The target, a bacterial C_GCAxxG_C_C family protein: MQNPKIQAAFKKAFTLYEGKETPHRSCGICLAETFNLETKPYQSLRKGGITGEGQCGAIKAGELVLGEIFGDPSPTGKVTQKLQKAILRFNELYKQELDFGNSESIICNSLTGQFAEFHSTERHSFCTNLASGVAKIIAQILDEFGEDFEIKPIK

The starting nanobody: QVQLVESGGGVVQTGDSLMLSCTVSGHELKFFSAGWFRQTPRKQREFVAAITNYNGKTIYGNSVKGRFTVSRDNAKNMVYLRMNSLKPEDTAVYFCAVVFGGLKNPPRPSYYEYWGQGTQVTVSS

This is the structural model for those sequences.
């Protein structure tokens, strides 16, 4: 039986990105808010680093969330063993689990370019799945590592 | 708790049509992509059909392509499998399965997170 917090992470990120019940949050912002983190630093991850030329902002945000949770707080600290393991696990899981459609890469323009229009319902729903899928994977990793976490209600 | 319940199975004749239904409860269907699998004794579970949650894209196993149609109704939390031109070799227990999000690997049973108990379809010659 899957941990209810993992399902909650998926649903929160889905709701935040979808933007039907609450105002839309862009991919990186959605991930930060799902895990109760400051959202302002994640603004630059929108649309593949603003230009579409960068990686999927949801995937990139997942890395940042893991850094927030498992990284050494000292700027002169070493890569923690937990962060190294978490990143390796994240890389494995998102490649196994996320549906990239017809895209062979995780570059935002490649992922979104498979749709006729960026502002289409189809592209929006596809990216909703990417964002919520990343949130689910992060929650899975936290659960596997025995890390306590909370999925707070949407404000 | 996610629960899946299949219905609509039964005994039919070769050439008949039948519609299977899968009721999804515990969460809204919009969160899930869905698949249908079937099982006969002594064989591995065979992929039948799948449908995504984001654009309604459908994927079919080679043995059923052109005869079966998978569909979904998110408002009713229902997934359907319409089976036309049934053959004796379609006789099996049919299972509905779902996964959160899109469909990375539709034919792989281990990709799906939740399964129904199955419904028997028997096609007489």

The site includes the target's helical Phe10, Lys11 and Phe14, a stretch from Lys95 to Asp99, and the helical Ser125, Phe126, Asn129 and Lys136. Numbering is sequential along each chain, with no antibody scheme. All structures and binding effects here are computed rather than measured. Each variant is made from the working design, the best so far, and compared with it.

## Position 52

The binder's Thr52, in CDR2, has no steady target contact. What does Thr52→Arg do?

Prediction: Binding weakens. Arg52 forms a salt bridge with the target's Asp99, but the binder's Leu103 loses its backbone hydrogen bond to that residue. The new pairing may not repay the disturbance around it.

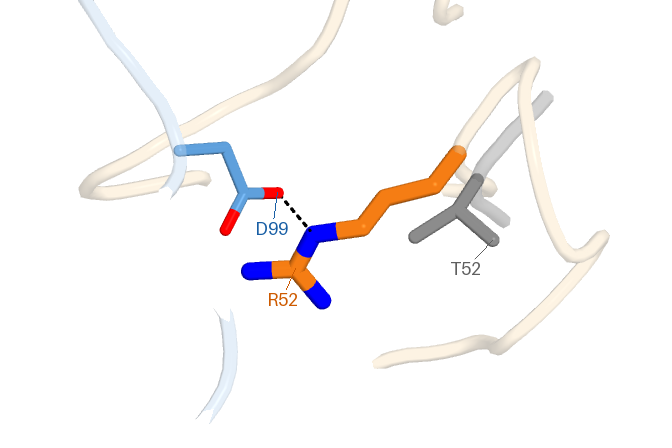
Thr52→Arg beside Asp99, with the old side chain gray, the new one orange and target residues blue. In every panel, a dashed line is a polar contact in that particular model; the description keeps to bonds found in a majority of the models.

## Positions 53, 101, 104 and 113

The binder's Asn53 (CDR2) hydrogen-bonds to the target's Asn129. In CDR3, Gly101 grazes Phe10 and Asn129, Lys104 lies along Lys95 to Leu98, and Glu113 pairs with Lys136. What follows from Asn53→Ser, Gly101→Asp, Lys104→Pro and Glu113→Pro?

Prediction: The calculation strongly disfavors the variant and finds no reliable pose. Prolines may distort CDR3 while removing polar contacts, though no single mutation can be blamed.

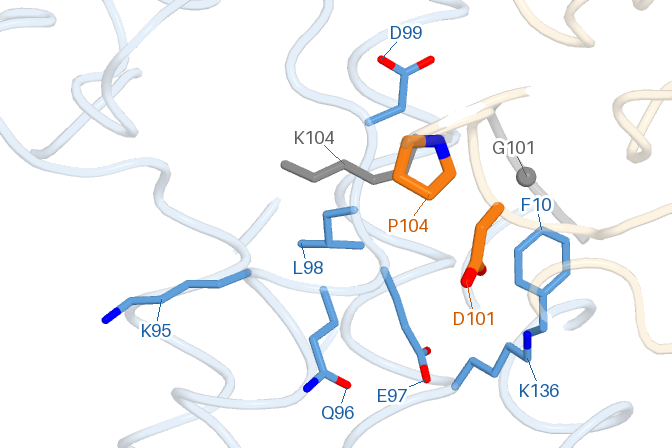
Lys104→Pro and Gly101→Asp, overlaid on the earlier pose, with the target's Phe10, Lys95 to Asp99 and Lys136.

## Positions 54 and 101

The binder's Tyr54 (CDR2) hydrogen-bonds to the target's Asp99 and rests against Ser125 and Phe126. Can the interface take Tyr54→Asn with Gly101→Thr, at the glycine near Phe10?

Prediction: Affinity decreases sharply, and the pose is uncertain. Asparagine lacks the ring's packing surface, and threonine may crowd a spot that suits glycine.

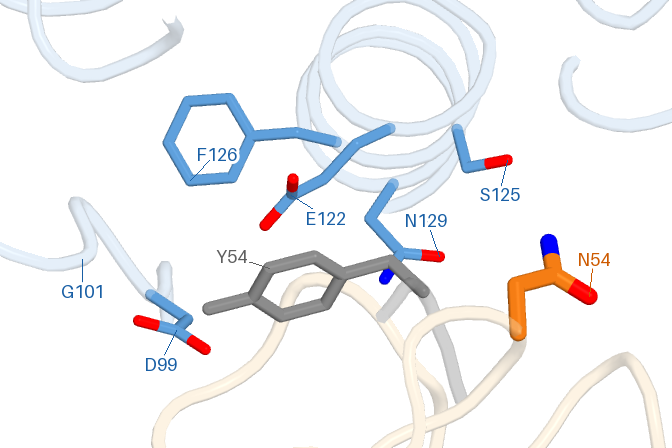
Tyr54→Asn, overlaid on the earlier pose, near the target's Asp99, Ser125 and Phe126.

## Positions 54 and 57

Tyr54→Lys replaces the same ring, while Lys57→Tyr adds one at a CDR2 position that only brushes the target's Asn102. How does this trade fare?

Prediction: It comes out far behind, without a dependable pose. A ring at the periphery probably cannot replace one seated against the target's Phe126.

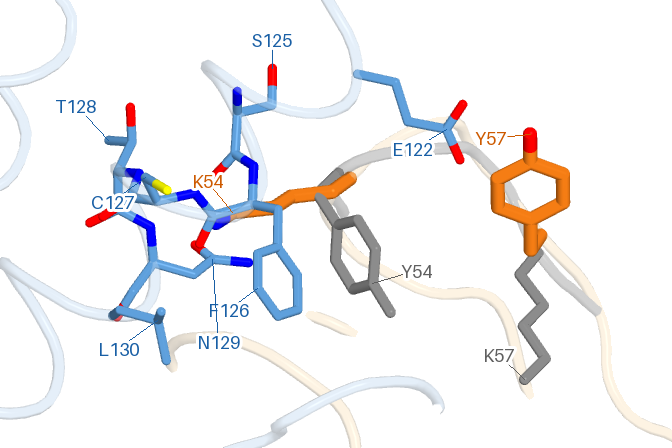
Tyr54→Lys and Lys57→Tyr, overlaid on the earlier pose, near the target's Glu122 and Ser125 to Leu130.

## Positions 31 and 55

The binder's Phe31 (CDR1) nestles against the target's Phe10, Lys11 and Phe14, and Asn55 (CDR2) touches Glu122. Do Phe31→Tyr and Asn55→Asp matter?

Prediction: Affinity is essentially unchanged. Both new residues keep the old contacts, suggesting that the aromatic patch has room for a hydroxyl. The working design stays as it is.

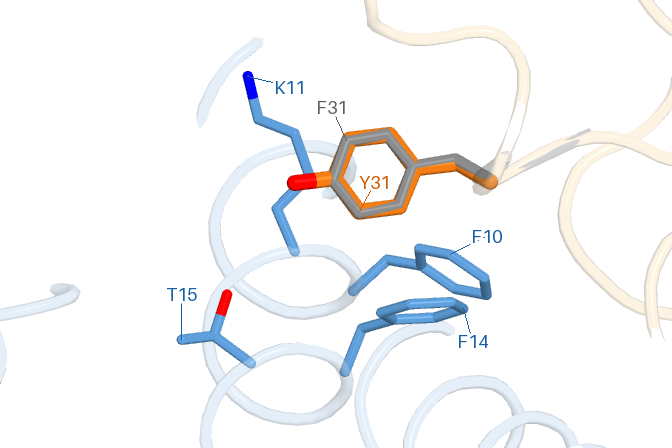
Phe31→Tyr against the target's Phe10, Lys11 and Phe14.

## Position 31

What if Phe31→Asp puts a carboxylate on that patch, near the target's Lys11?

Prediction: The complex is greatly destabilized, and no pose is convincing. Aspartate likely loses the ring's packing and is costly to strip of water beside two phenylalanines.

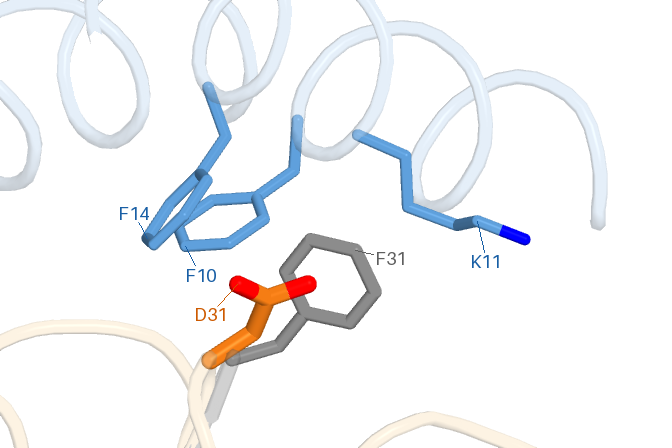
Phe31→Asp, overlaid on the earlier pose, facing the target's Phe10, Lys11 and Phe14.

## Positions 54, 55, 102 and 114

Tyr54→Val and Asn55→Ala alter the binder's contacts around the target's Phe126 and Glu122. In CDR3, Gly102→Gln enlarges a residue skimming Asp99 and Asn129, and Tyr114→Trp replaces a hydrogen-bond partner of Gln7. What is the net effect?

Prediction: Binding weakens greatly. Gln102 hydrogen-bonds to Asn129, Trp114 touches Gln2, and Ala55 hardly reaches Ser125. Val54 meets Phe14 and Ser125 but misses Phe126 and Asp99, which also loses its bond to the binder's Leu103. Letting go of Asp99 may contribute.

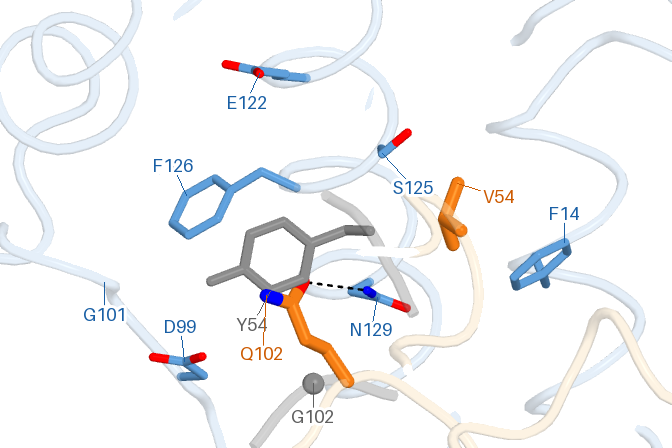
Tyr54→Val and Gly102→Gln among the target's Phe14, Asp99, Ser125, Phe126 and Asn129.

## Positions 30 and 101

The binder's Lys30 (CDR1) lies on the target's Phe14 and forms a salt bridge with Glu18. How does Lys30→Tyr do alongside Gly101→Thr, near Phe10 and Asn129?

Prediction: The pair is heavily disfavored, with no trustworthy pose. Either the lost charge or crowding at position 101 could be responsible.

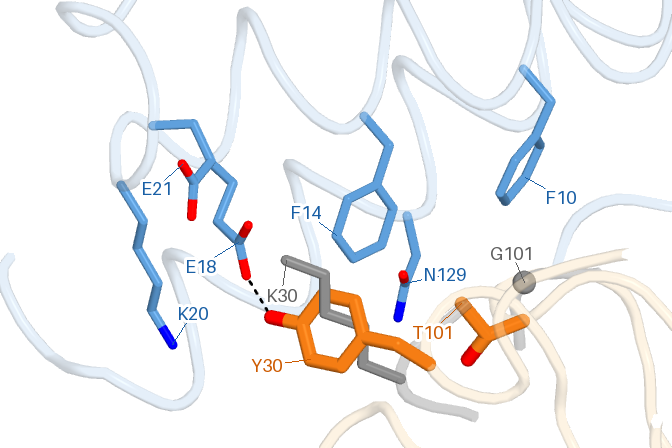
Lys30→Tyr and Gly101→Thr near the target's Phe10, Phe14, Glu18 and Asn129.

## Position 99

The binder's Val99, in CDR3, makes no lasting target contact. What comes of Val99→Arg?

Prediction: Affinity increases. Arg99 reaches the target's Glu97, and this salt bridge apparently outweighs the nearby like charge of Lys136. The variant becomes the working design.

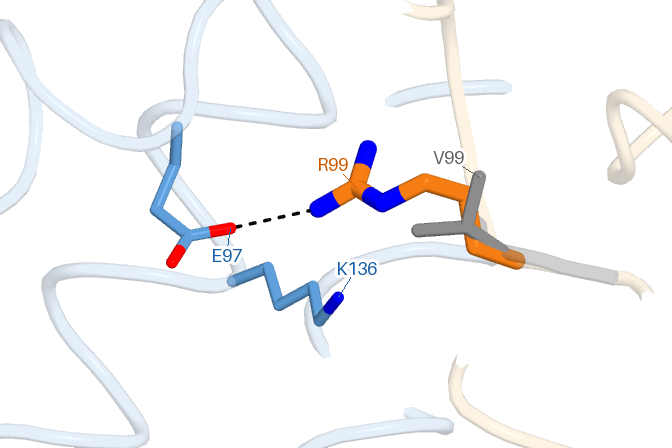
Val99→Arg with the target's Glu97 and Lys136.

## Positions 104 and 113

The binder's Lys104 hydrogen-bonds to the target's Lys95 backbone and touches Gln96 and Leu98, while Glu113 pairs with Lys136. What happens with Lys104→Ala and Glu113→Ser?

Prediction: The complex is destabilized. Neither short side chain holds the target, and the binder's Arg99 swaps its Glu97 salt bridge for a backbone hydrogen bond. The lost charge pairs are a plausible cause.

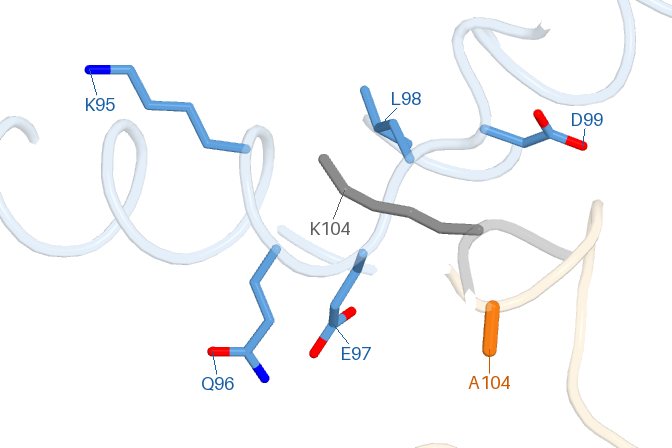
Lys104→Ala beside the target's Lys95 to Asp99.

## Positions 102 and 114

Gly102→Glu adds charge where the binder skims the target's Asp99 and Asn129, and Tyr114→Phe removes the hydroxyl from a partner of Gln7. Which way does the balance tip?

Prediction: Binding stays about level. Glu102 hydrogen-bonds to Asn129 but sits near the like-charged Asp99, which loses its bond to the binder's Leu103. Phe114 settles against Met1. Gains and losses may cancel, and neither mutation is kept.

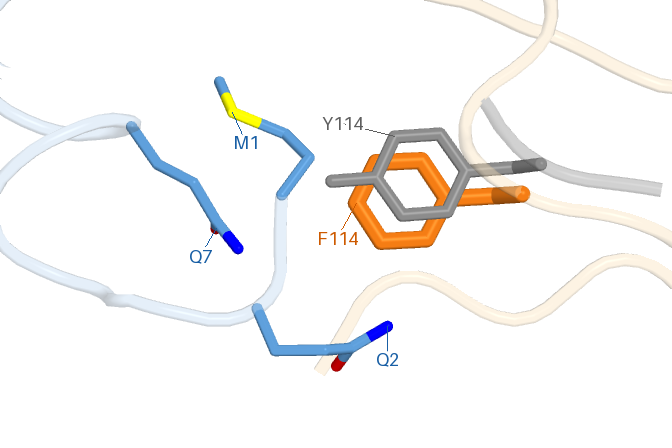
Tyr114→Phe near the target's Met1, Gln2 and Gln7.

## Positions 31, 52, 105 and 107

Phe31→Tyr, on the target's aromatic patch, joins Thr52→Arg and the CDR3 mutations Asn105→Arg and Pro107→Tyr, all three at positions without steady target contacts. How does the combination fare?

Prediction: It comes out ahead, and all four are carried forward. Tyr31 keeps the ring's packing, Arg52 pairs with Asp99, Arg105 just grazes Gln96, and Tyr107 makes no steady contact. This time the binder's Leu103 keeps its bond to Asp99, so context may matter for Arg52, but no mutation can take the credit alone.

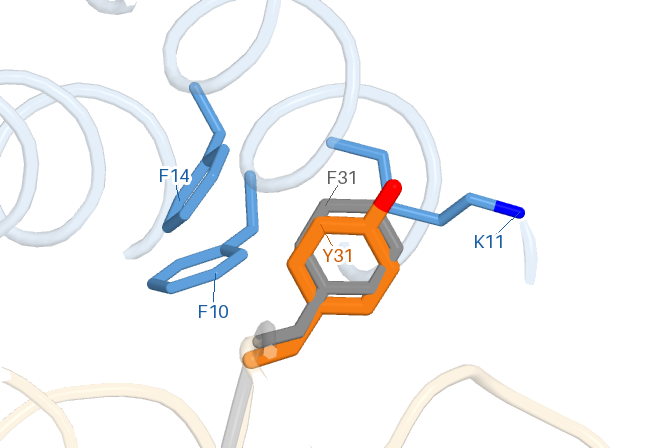
Phe31→Tyr with the target's Phe10, Lys11 and Phe14.

## Position 52 again

The binder's Arg52 now forms a salt bridge with the target's Asp99. What does Arg52→Asn change?

Prediction: Affinity hardly moves. Asn52 hydrogen-bonds to Asp99 instead, so a positive charge seems optional here. The working design retains Arg52.

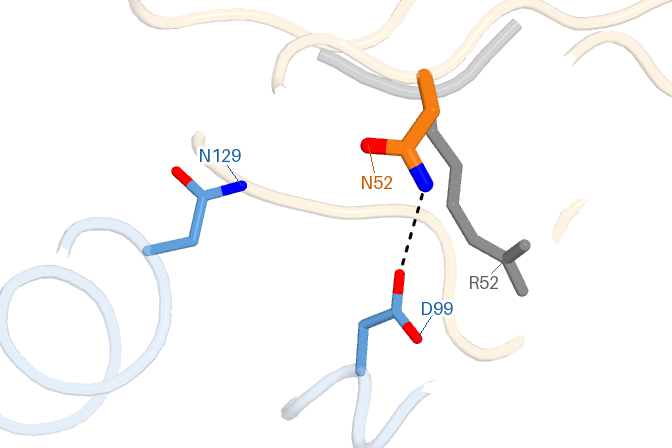
Arg52→Asn near the target's Asp99 and Asn129.

## Positions 99 and 103

The binder's Arg99 pairs with the target's Glu97, and Leu103 bonds through its backbone to Asp99. What do the conservative mutations Arg99→Lys and Leu103→Ile do?

Prediction: Binding weakens. Lys99 misses Glu97 yet remains near Lys136, and Ile103 loses the backbone bond. Lysine's shorter reach and isoleucine's branching near the backbone may both contribute.

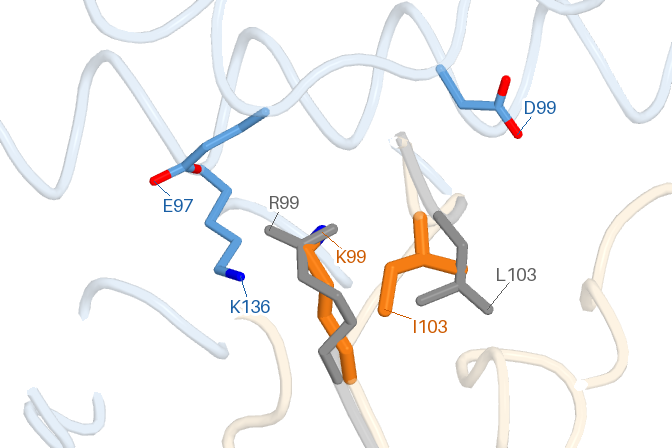
Arg99→Lys and Leu103→Ile with the target's Glu97, Asp99 and Lys136.

## Position 31 again

The binder's Tyr31 covers the target's Phe10, Lys11 and Phe14. Is a hydroxyl enough, as in Tyr31→Ser?

Prediction: The calculation disfavors serine. It makes only faint contact with the two phenylalanines, and the binder's His27 loses its hydrogen bond to Gln7. The ring seems to be what counts.

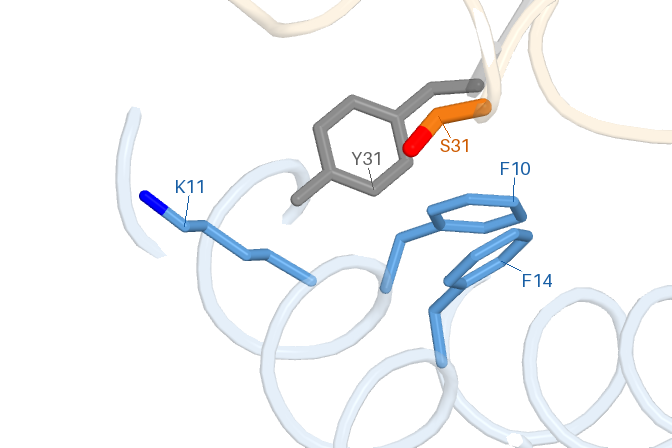
Tyr31→Ser opposite the target's Phe10, Lys11 and Phe14.

## Positions 32 and 108

Neither the binder's Phe32 (CDR1) nor its Arg108 (CDR3) steadily touches the target. Do Phe32→Leu and Arg108→Asp make a difference?

Prediction: They stabilize the complex, and both are kept. Neither new residue holds the target, but the binder's Arg105 gains a salt bridge with Glu97. The effect may be indirect, through loop shape; the contacts do not settle it.

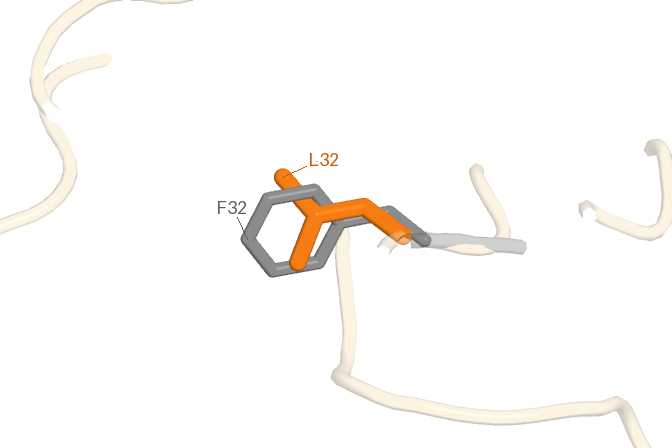
Phe32→Leu, with no target residue close enough to be drawn.

## What this target wants

The best design overall: QVQLVESGGGVVQTGDSLMLSCTVSGHELKYLSAGWFRQTPRKQREFVAAIRNYNGKTIYGNSVKGRFTVSRDNAKNMVYLRMNSLKPEDTAVYFCAVRFGGLKRPYDPSYYEYWGQGTQVTVSS

It carries Phe31→Tyr, Phe32→Leu, Thr52→Arg, Val99→Arg, Asn105→Arg, Pro107→Tyr and Arg108→Asp. It comes out far ahead of the start in the prediction, with a confidently modelled interface.

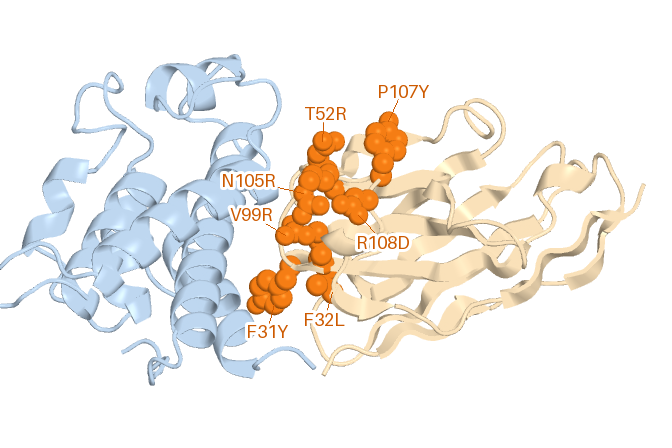
The final complex, with the target pale blue, the binder pale orange and side chains that differ from the start as orange spheres.

The predictions favor an aromatic ring at binder position 31, against the target's Phe10, Lys11 and Phe14, and arginine at 99, reaching Glu97. The binder's Arg105 also pairs with Glu97, while at 52 either arginine or asparagine serves Asp99.

They also favor keeping the binder's Tyr54 against Asp99 and Phe126, Lys30 by Glu18, Glu113 by Lys136, Leu103 and Lys104 along the target's loop, and a small Gly101, although these were only changed in combination. The binder's His27 and Phe100, never varied, add contacts around Gln7 and Lys11.

The calculations argue against small polar or acidic residues at 31 and, less directly, against losing the ring at 54, enlarging 101, or placing prolines at the CDR3 contact positions 104 and 113.